A minibinder against a Xanthomonas DUF4189 domain-containing protein

The starting design is an 80-residue minibinder that lays its first helix across strands of the target, a DUF4189 domain-containing protein from Xanthomonas, with loops adding contacts alongside. All structures and binding outcomes here are computed predictions, and none comes from an assay.

Target sequence: MKLIKYFSYLAMLLPFHAMGEGRCPPGFVPIGGQGAEGCAPIGGSSTSMPQPTGHWEKRWGAIALEDGEGGAVGVSAGKKSRRDAVGEAVNLCEKTGVSCKTFVYFNQCAALAWPGRPEHGRIIRQGAEKLQQAESLALEKCNNGGDNDCKIVYSACSYPEFRRY

Starting design: QEFGFSGFSLSMKKALVSLLEQAIENGVADPRQVLATLEYYPEPDVRALVEEIRKSGGEDPKAALEEVLKLVRAEIKREQ

Predicted starting complex, target first:
């Protein structure tokens, strides 16, 4: 039982972090049907169950990058929809006529790391729940166990926004 | 002047230009946070640039970013 439980817990945690799916802010728990449609404070119970006064709406961001070495970048954060996030980032990235590809995220932060030696390193777009975590992971992956002189050139958060009923 | 981005590749400088333009025009990033992030770069010429900008006009972070943008653009032009 111990070995199976230990192994299963480790395997199940990794996919959730890689998907870039969002959660309620720290100190809150989801309420409602589809997971994080609403959030309530942890431990807010009384003699009557608390009623939600609103719900958390997803907020989206995107980082668009030019294919190749041209360096065109377009970004968006805090958008109400995936389409708006992707559209704004792509429009900004492609304004000079190049073709760009998008990294999209919601209810979390993202960071863009760039190698100082582009022939040896990779440009990394990394999501995480916290800004510093996204930045640290992006640098780790960009350096890839070596020293590619990687730098964070952009980071932002697109945390959910509370909407009152 | 020895200010610049000598540790930055051409593609990284172009990416920086795009992001500075978007921070200035679209408000996608906080200008003061962008300047503070540049301060942590180990390159002495980047650190000296950020420090001089802070001393000379640090009351308006957007104006400081516009000054950085002008310098990065000038470096790109010299490299091409």

On helix 1 of the binder, Ser11, Met12 and Ala15 gather around the target's Trp114. Leu19 covers a hydrophobic patch made of the target's Val73, Val75, Val153 and Tyr154, and Gln22 hydrogen bonds to the backbone of Val73 and Val75. From the binder's loops, Phe8, Tyr41 and Glu43 meet the target's Lys151. Every mutation below is in the binder, and each round is compared with the current lead, initially this design.

Round 1 makes Ala15Met in helix 1, and the modelled interaction gets much weaker. The alanine's methyl group rests on the target's Trp114, whereas the methionine variant has no reliable placement. A longer side chain may not fit beneath the helix.

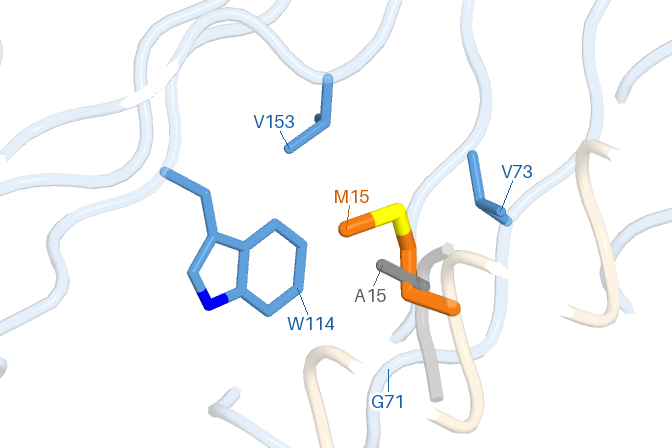
Ala15Met near the target's Gly71, Val73, Trp114 and Val153, with the old side chain in gray, the new one in orange and target residues in blue. Each close-up shows one of several predicted models, with close polar atoms joined by dashes; some don't hold up in repeat predictions, and the text doesn't count them.

Round 2 tries Val28Ile, in the loop after helix 1, and the modelled interaction is essentially unchanged. Valine lies against the target's Val75, while isoleucine only grazes Val75, Glu88 and Leu92. Small gains elsewhere, including a backbone hydrogen bond from binder Gly7 to target Lys151, bring no net benefit, and the mutation is not kept.

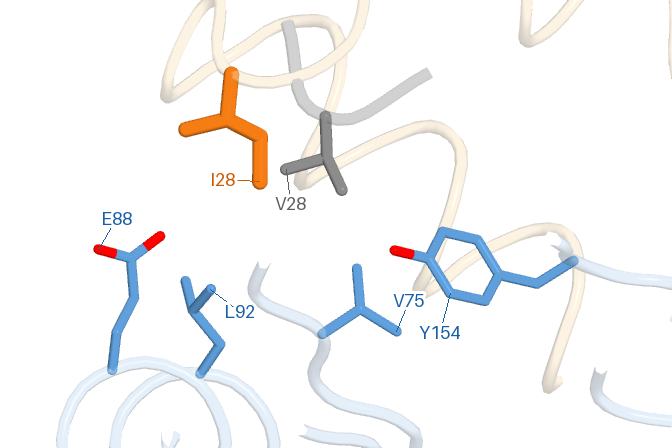
Val28Ile beside the target's Val75, Glu88, Leu92 and Tyr154.

Asn26Pro, in round 3, is neither favored nor disfavored by the calculation. This loop asparagine just brushes the target's Leu92, and proline makes no lasting contact, so there was probably little to lose. The current lead stays.

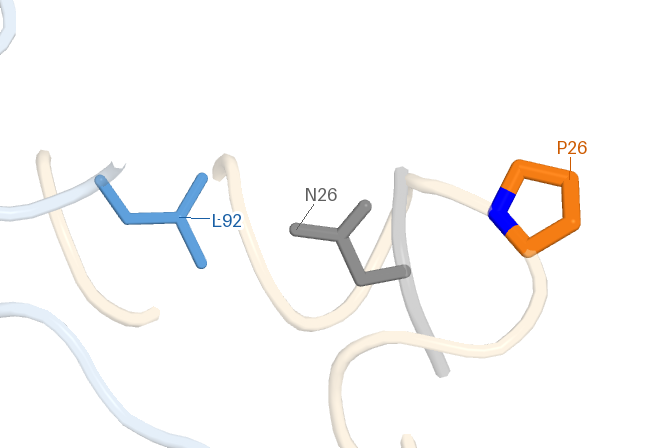
Asn26Pro with the target's Leu92.

In round 4, Gln22Lys in helix 1 is strongly disfavored by the calculation. Glutamine hydrogen bonds to the backbone of the target's Val73 and Val75 and leans on Leu92; with lysine, the binder finds no dependable pose. An amide can both donate and accept hydrogen bonds, which suits exposed strand backbone, while lysine can only donate.

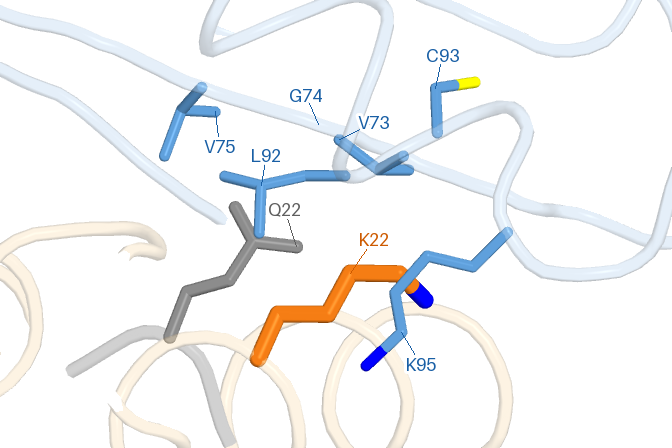
Gln22Lys among the target's Val73, Gly74, Val75, Leu92 and Lys95.

With Ala15Phe in round 5, the modelled interaction gets much weaker. The ring reaches beyond the target's Trp114 to Leu65, Val73, Leu112, Val153 and Tyr154. However, binder Leu19 loses Val73 and Val153, and binder Ser9 leaves the target's Pro118. The bulk seems to come at the expense of the neighbors' fit, even though binder Glu25 gains a salt bridge to target Lys95.

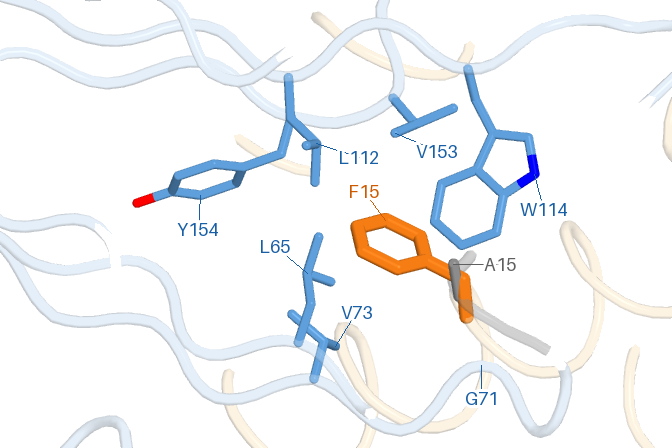
Ala15Phe with the target's Leu65, Val73, Leu112, Trp114, Val153 and Tyr154.

Round 6 combines Gln22Trp, Thr37Leu and Tyr41Ile, and the calculation disfavors the set. Tryptophan keeps a hydrogen bond to the target's Val75 backbone but lacks the one to Val73. Leu37, in helix 2, packs against the target's Val153, where threonine only skimmed Ile152. Ile41 gives up the tyrosine's contact with target Lys151 and its hydrogen bond to the Ile152 backbone. The binder also shifts. The lost hydrogen bonds are a plausible cost, but no single mutation can be blamed.

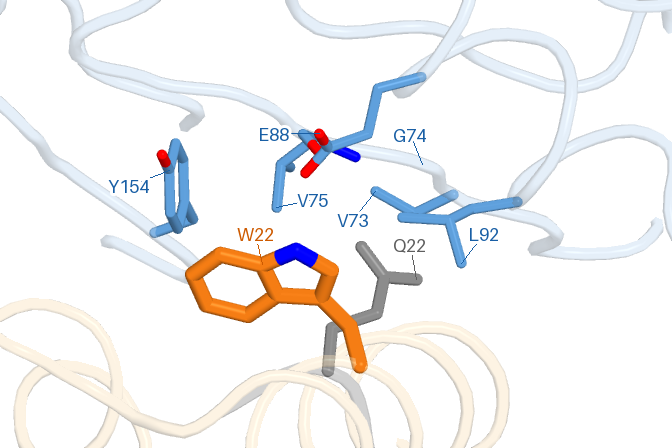
Gln22Trp near the target's Val73, Val75, Glu88, Leu92 and Tyr154.

Round 7 brings Ala15Leu, which weakens the modelled interaction. Leucine keeps the target's Trp114 and adds Gly71, Val73 and Val153, yet still does worse than alanine. The contacts alone do not explain this, though it fits the idea that the helix sits best over a small residue here.

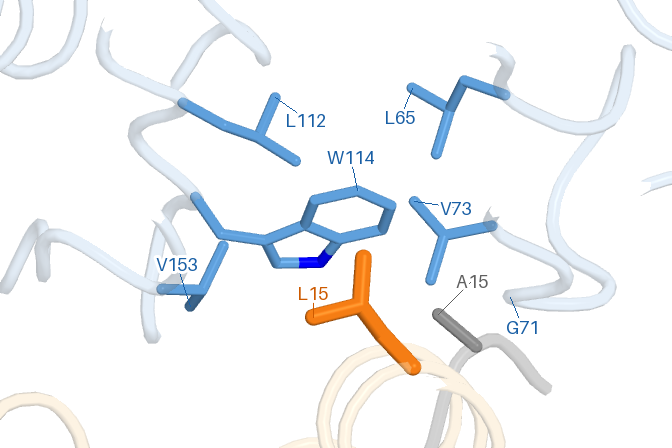
Ala15Leu against the target's Gly71, Val73, Trp114 and Val153.

Gly7Glu, Ser9Tyr and Leu19Trp go in together in round 8, and the modelled interaction gets far weaker. In the current lead, binder Gly7 lies close to the target's Asp149, Ser9 touches Pro118, and Leu19 covers the hydrophobic patch. The variant has no trustworthy pose. Charge repulsion from Asp149 or crowding by either new ring could be responsible.

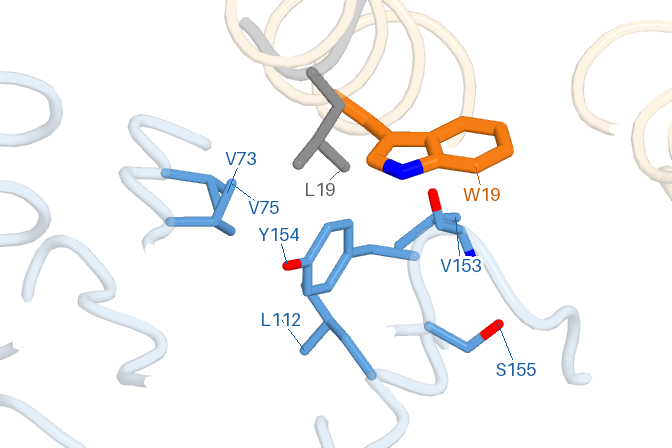
Leu19Trp, with the variant laid onto the earlier design's pose, by the target's Val73, Val75, Val153 and Tyr154.

The calculation strongly disfavors round 9's Ala15Arg. Alanine's snug contact with the target's Trp114 gives way to an uncertain placement of the whole binder. Arginine is long and charged, likely a poor match for a tight, largely nonpolar site.

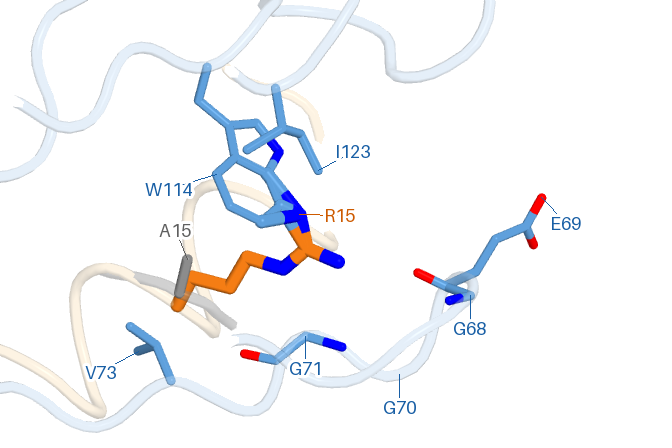
Ala15Arg near the target's Glu69, Gly71, Val73 and Trp114.

Round 10 joins Phe8Tyr, Ala15Lys and Glu21Lys, and the modelled interaction is much weaker. Originally these positions touch the target's Lys151, Trp114 and, faintly, Lys95, respectively; now no convincing pose emerges. Lys15 is a suspect, given the other replacements of that alanine, but its effect is not isolated.

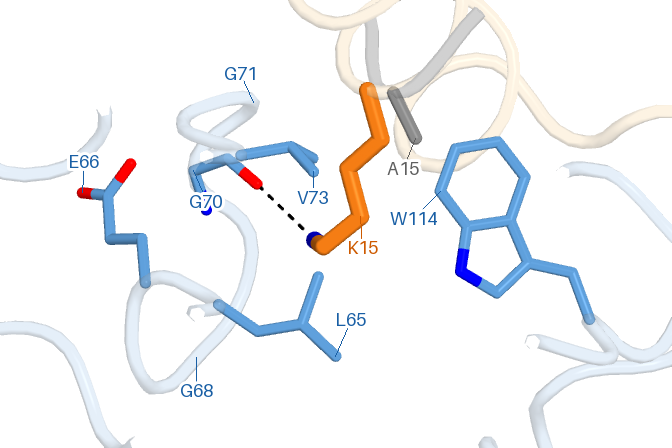
Ala15Lys with the target's Leu65, Glu66, Gly71, Val73 and Trp114.

Gln22Ser, in round 11, is disfavored by the calculation. Serine hardly reaches the target's Val73 and Leu92, the glutamine's hydrogen bonds to the backbone disappear, and the binder shifts. Polarity is apparently not enough without the length to reach the strand.

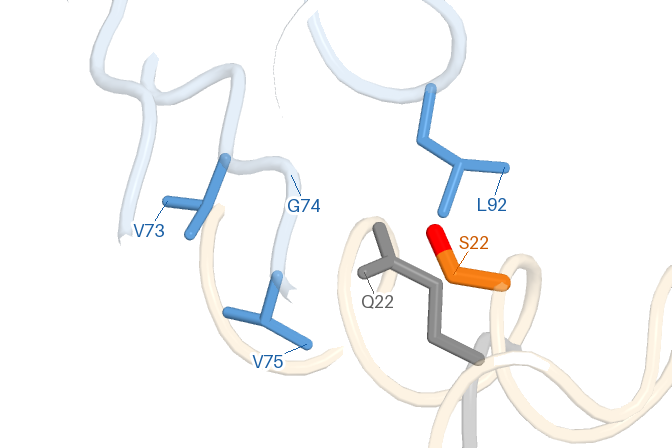
Gln22Ser facing the target's Val73, Gly74, Val75 and Leu92.

Round 12 substitutes Gln22Arg, and the modelled interaction weakens sharply. The binder no longer settles into a clear pose. Arginine has reach, but like lysine it is charged and cannot accept a hydrogen bond. Taken together, the variants suggest that this part of the target selects for both the length and the neutral amide of glutamine.

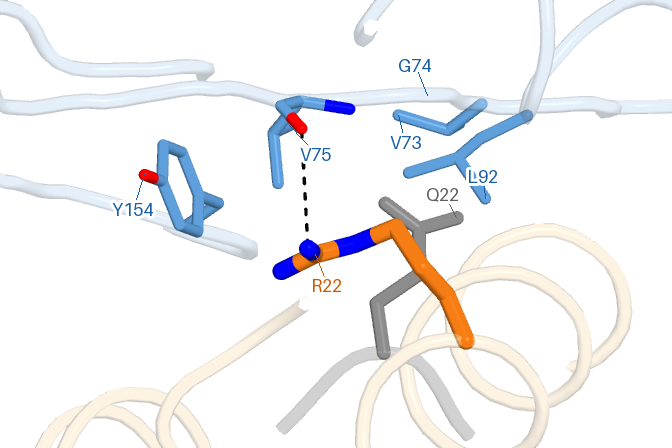
Gln22Arg by the target's Val73, Val75, Leu92 and Tyr154.

Round 13 makes Ser18Gln in helix 1, and the modelled interaction gets stronger. Serine only skims the target's Gly71, Ala72 and Val73. Glutamine hydrogen bonds to the backbone of Gly71 and Val73 and packs against Ala72 and Val73, while binder Leu16 gains contact with target Val153. One turn from Gln22, it appears to give the helix a second hold on the same stretch of backbone. This variant becomes the current lead.

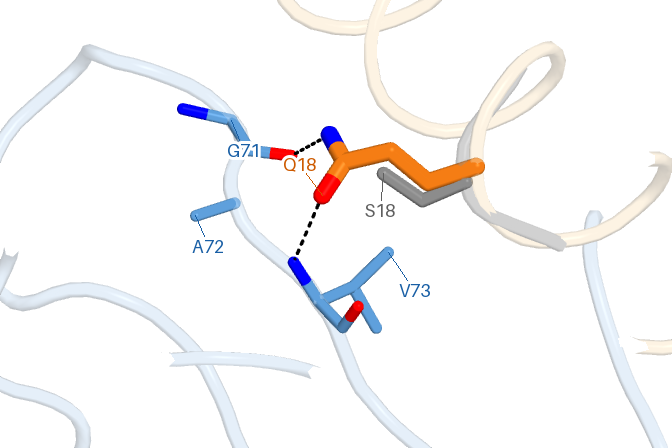
Ser18Gln alongside the target's Gly71, Ala72 and Val73.

Met12Arg, Gln18Lys and Leu19His make up round 14, which the calculation heavily disfavors. The set replaces the methionine lying on the target's Trp114, Lys151 and Val153, removes the newly added amide, and puts a polar ring on the hydrophobic patch. No reliable pose remains, and any of the three could contribute.

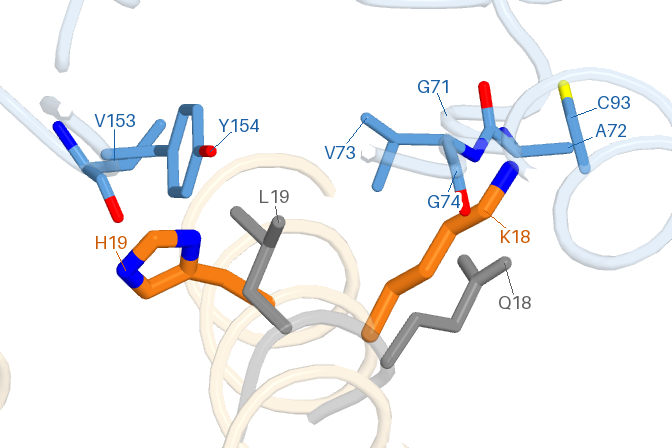
Leu19His and Gln18Lys, with the variant laid onto the earlier design's pose, near the target's Gly71, Ala72, Val73, Val153 and Tyr154.

In round 15, Met12Gln is favored by the calculation. Methionine offers only packing, whereas glutamine, of similar length, stays against the target's Trp114 and Lys151, touches Pro115 and Gly116, and hydrogen bonds to the backbone of Trp114 and Asp149. The binder shifts, with Ala15 replacing Leu16 against the target's Val153. The gain probably comes from satisfying backbone groups while preserving packing. The mutation joins Ser18Gln in the current lead.

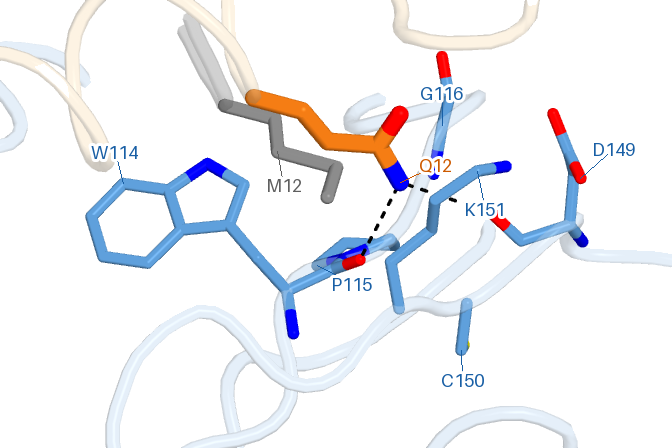
Met12Gln, with the old binder laid onto the new pose, among the target's Trp114, Pro115, Gly116, Asp149 and Lys151.

Round 16 introduces Tyr40Lys, Val50Leu and Glu66Lys, and the modelled interaction gets stronger. In helix 2, Tyr40 hydrogen bonds to the target's Gln132 and packs against it and Glu135; lysine instead forms a salt bridge with Glu135. Positions 50 and 66, in helices 3 and 4, make no steady contact with the target before or after. Binder Gln33 gains a hydrogen bond to target Ser155 and Val28 meets Leu92, while Tyr41 loses its packing on Lys151. The salt bridge is an appealing explanation, but the three mutations are not tested separately. All are kept.

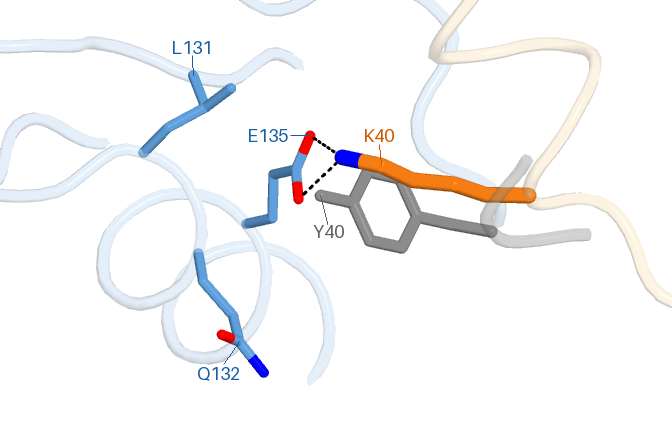
Tyr40Lys beside the target's Leu131, Gln132 and Glu135.

The best design overall carries Met12Gln, Ser18Gln, Tyr40Lys, Val50Leu and Glu66Lys. Its modelled interaction is much stronger than that of the starting design, and its interface is predicted with confidence.

Final design: QEFGFSGFSLSQKKALVQLLEQAIENGVADPRQVLATLEKYPEPDVRALLEEIRKSGGEDPKAALKEVLKLVRAEIKREQ

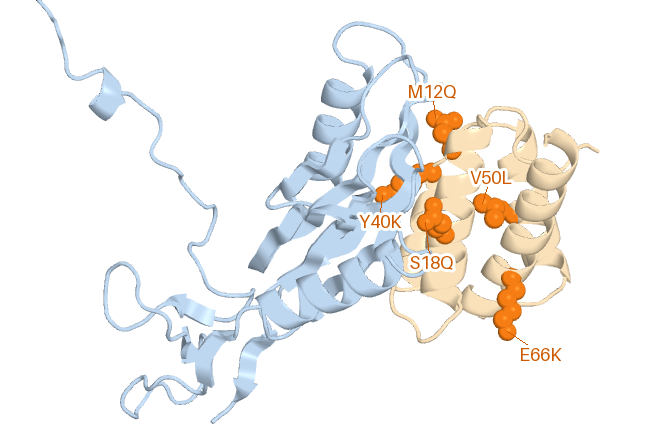
The whole final complex, with the target in pale blue, the binder in pale orange and side chains that differ from the start as orange spheres.

Against this target, the predictions favor a helix that reaches exposed backbone with neutral amides: binder Gln12 to the target's Trp114 and Asp149, Gln18 to Gly71 and Val73, and Gln22 to Val73 and Val75. Between them, the binder keeps a small Ala15 against Trp114 and a hydrophobic Leu19 on Val75 and Tyr154, although Leu19 is only ever varied in combination. Around this core, the favored design pairs binder Lys40 with target Glu135 and Glu43 with Lys151, and hydrogen bonds Gln33 to Ser155 and Tyr41 to the Ile152 backbone. The loop mutations tried at binder positions 26 and 28 make little difference. The predictions argue against enlarging position 15, even when that adds contacts, and against shortening Gln22 or giving it a positive charge.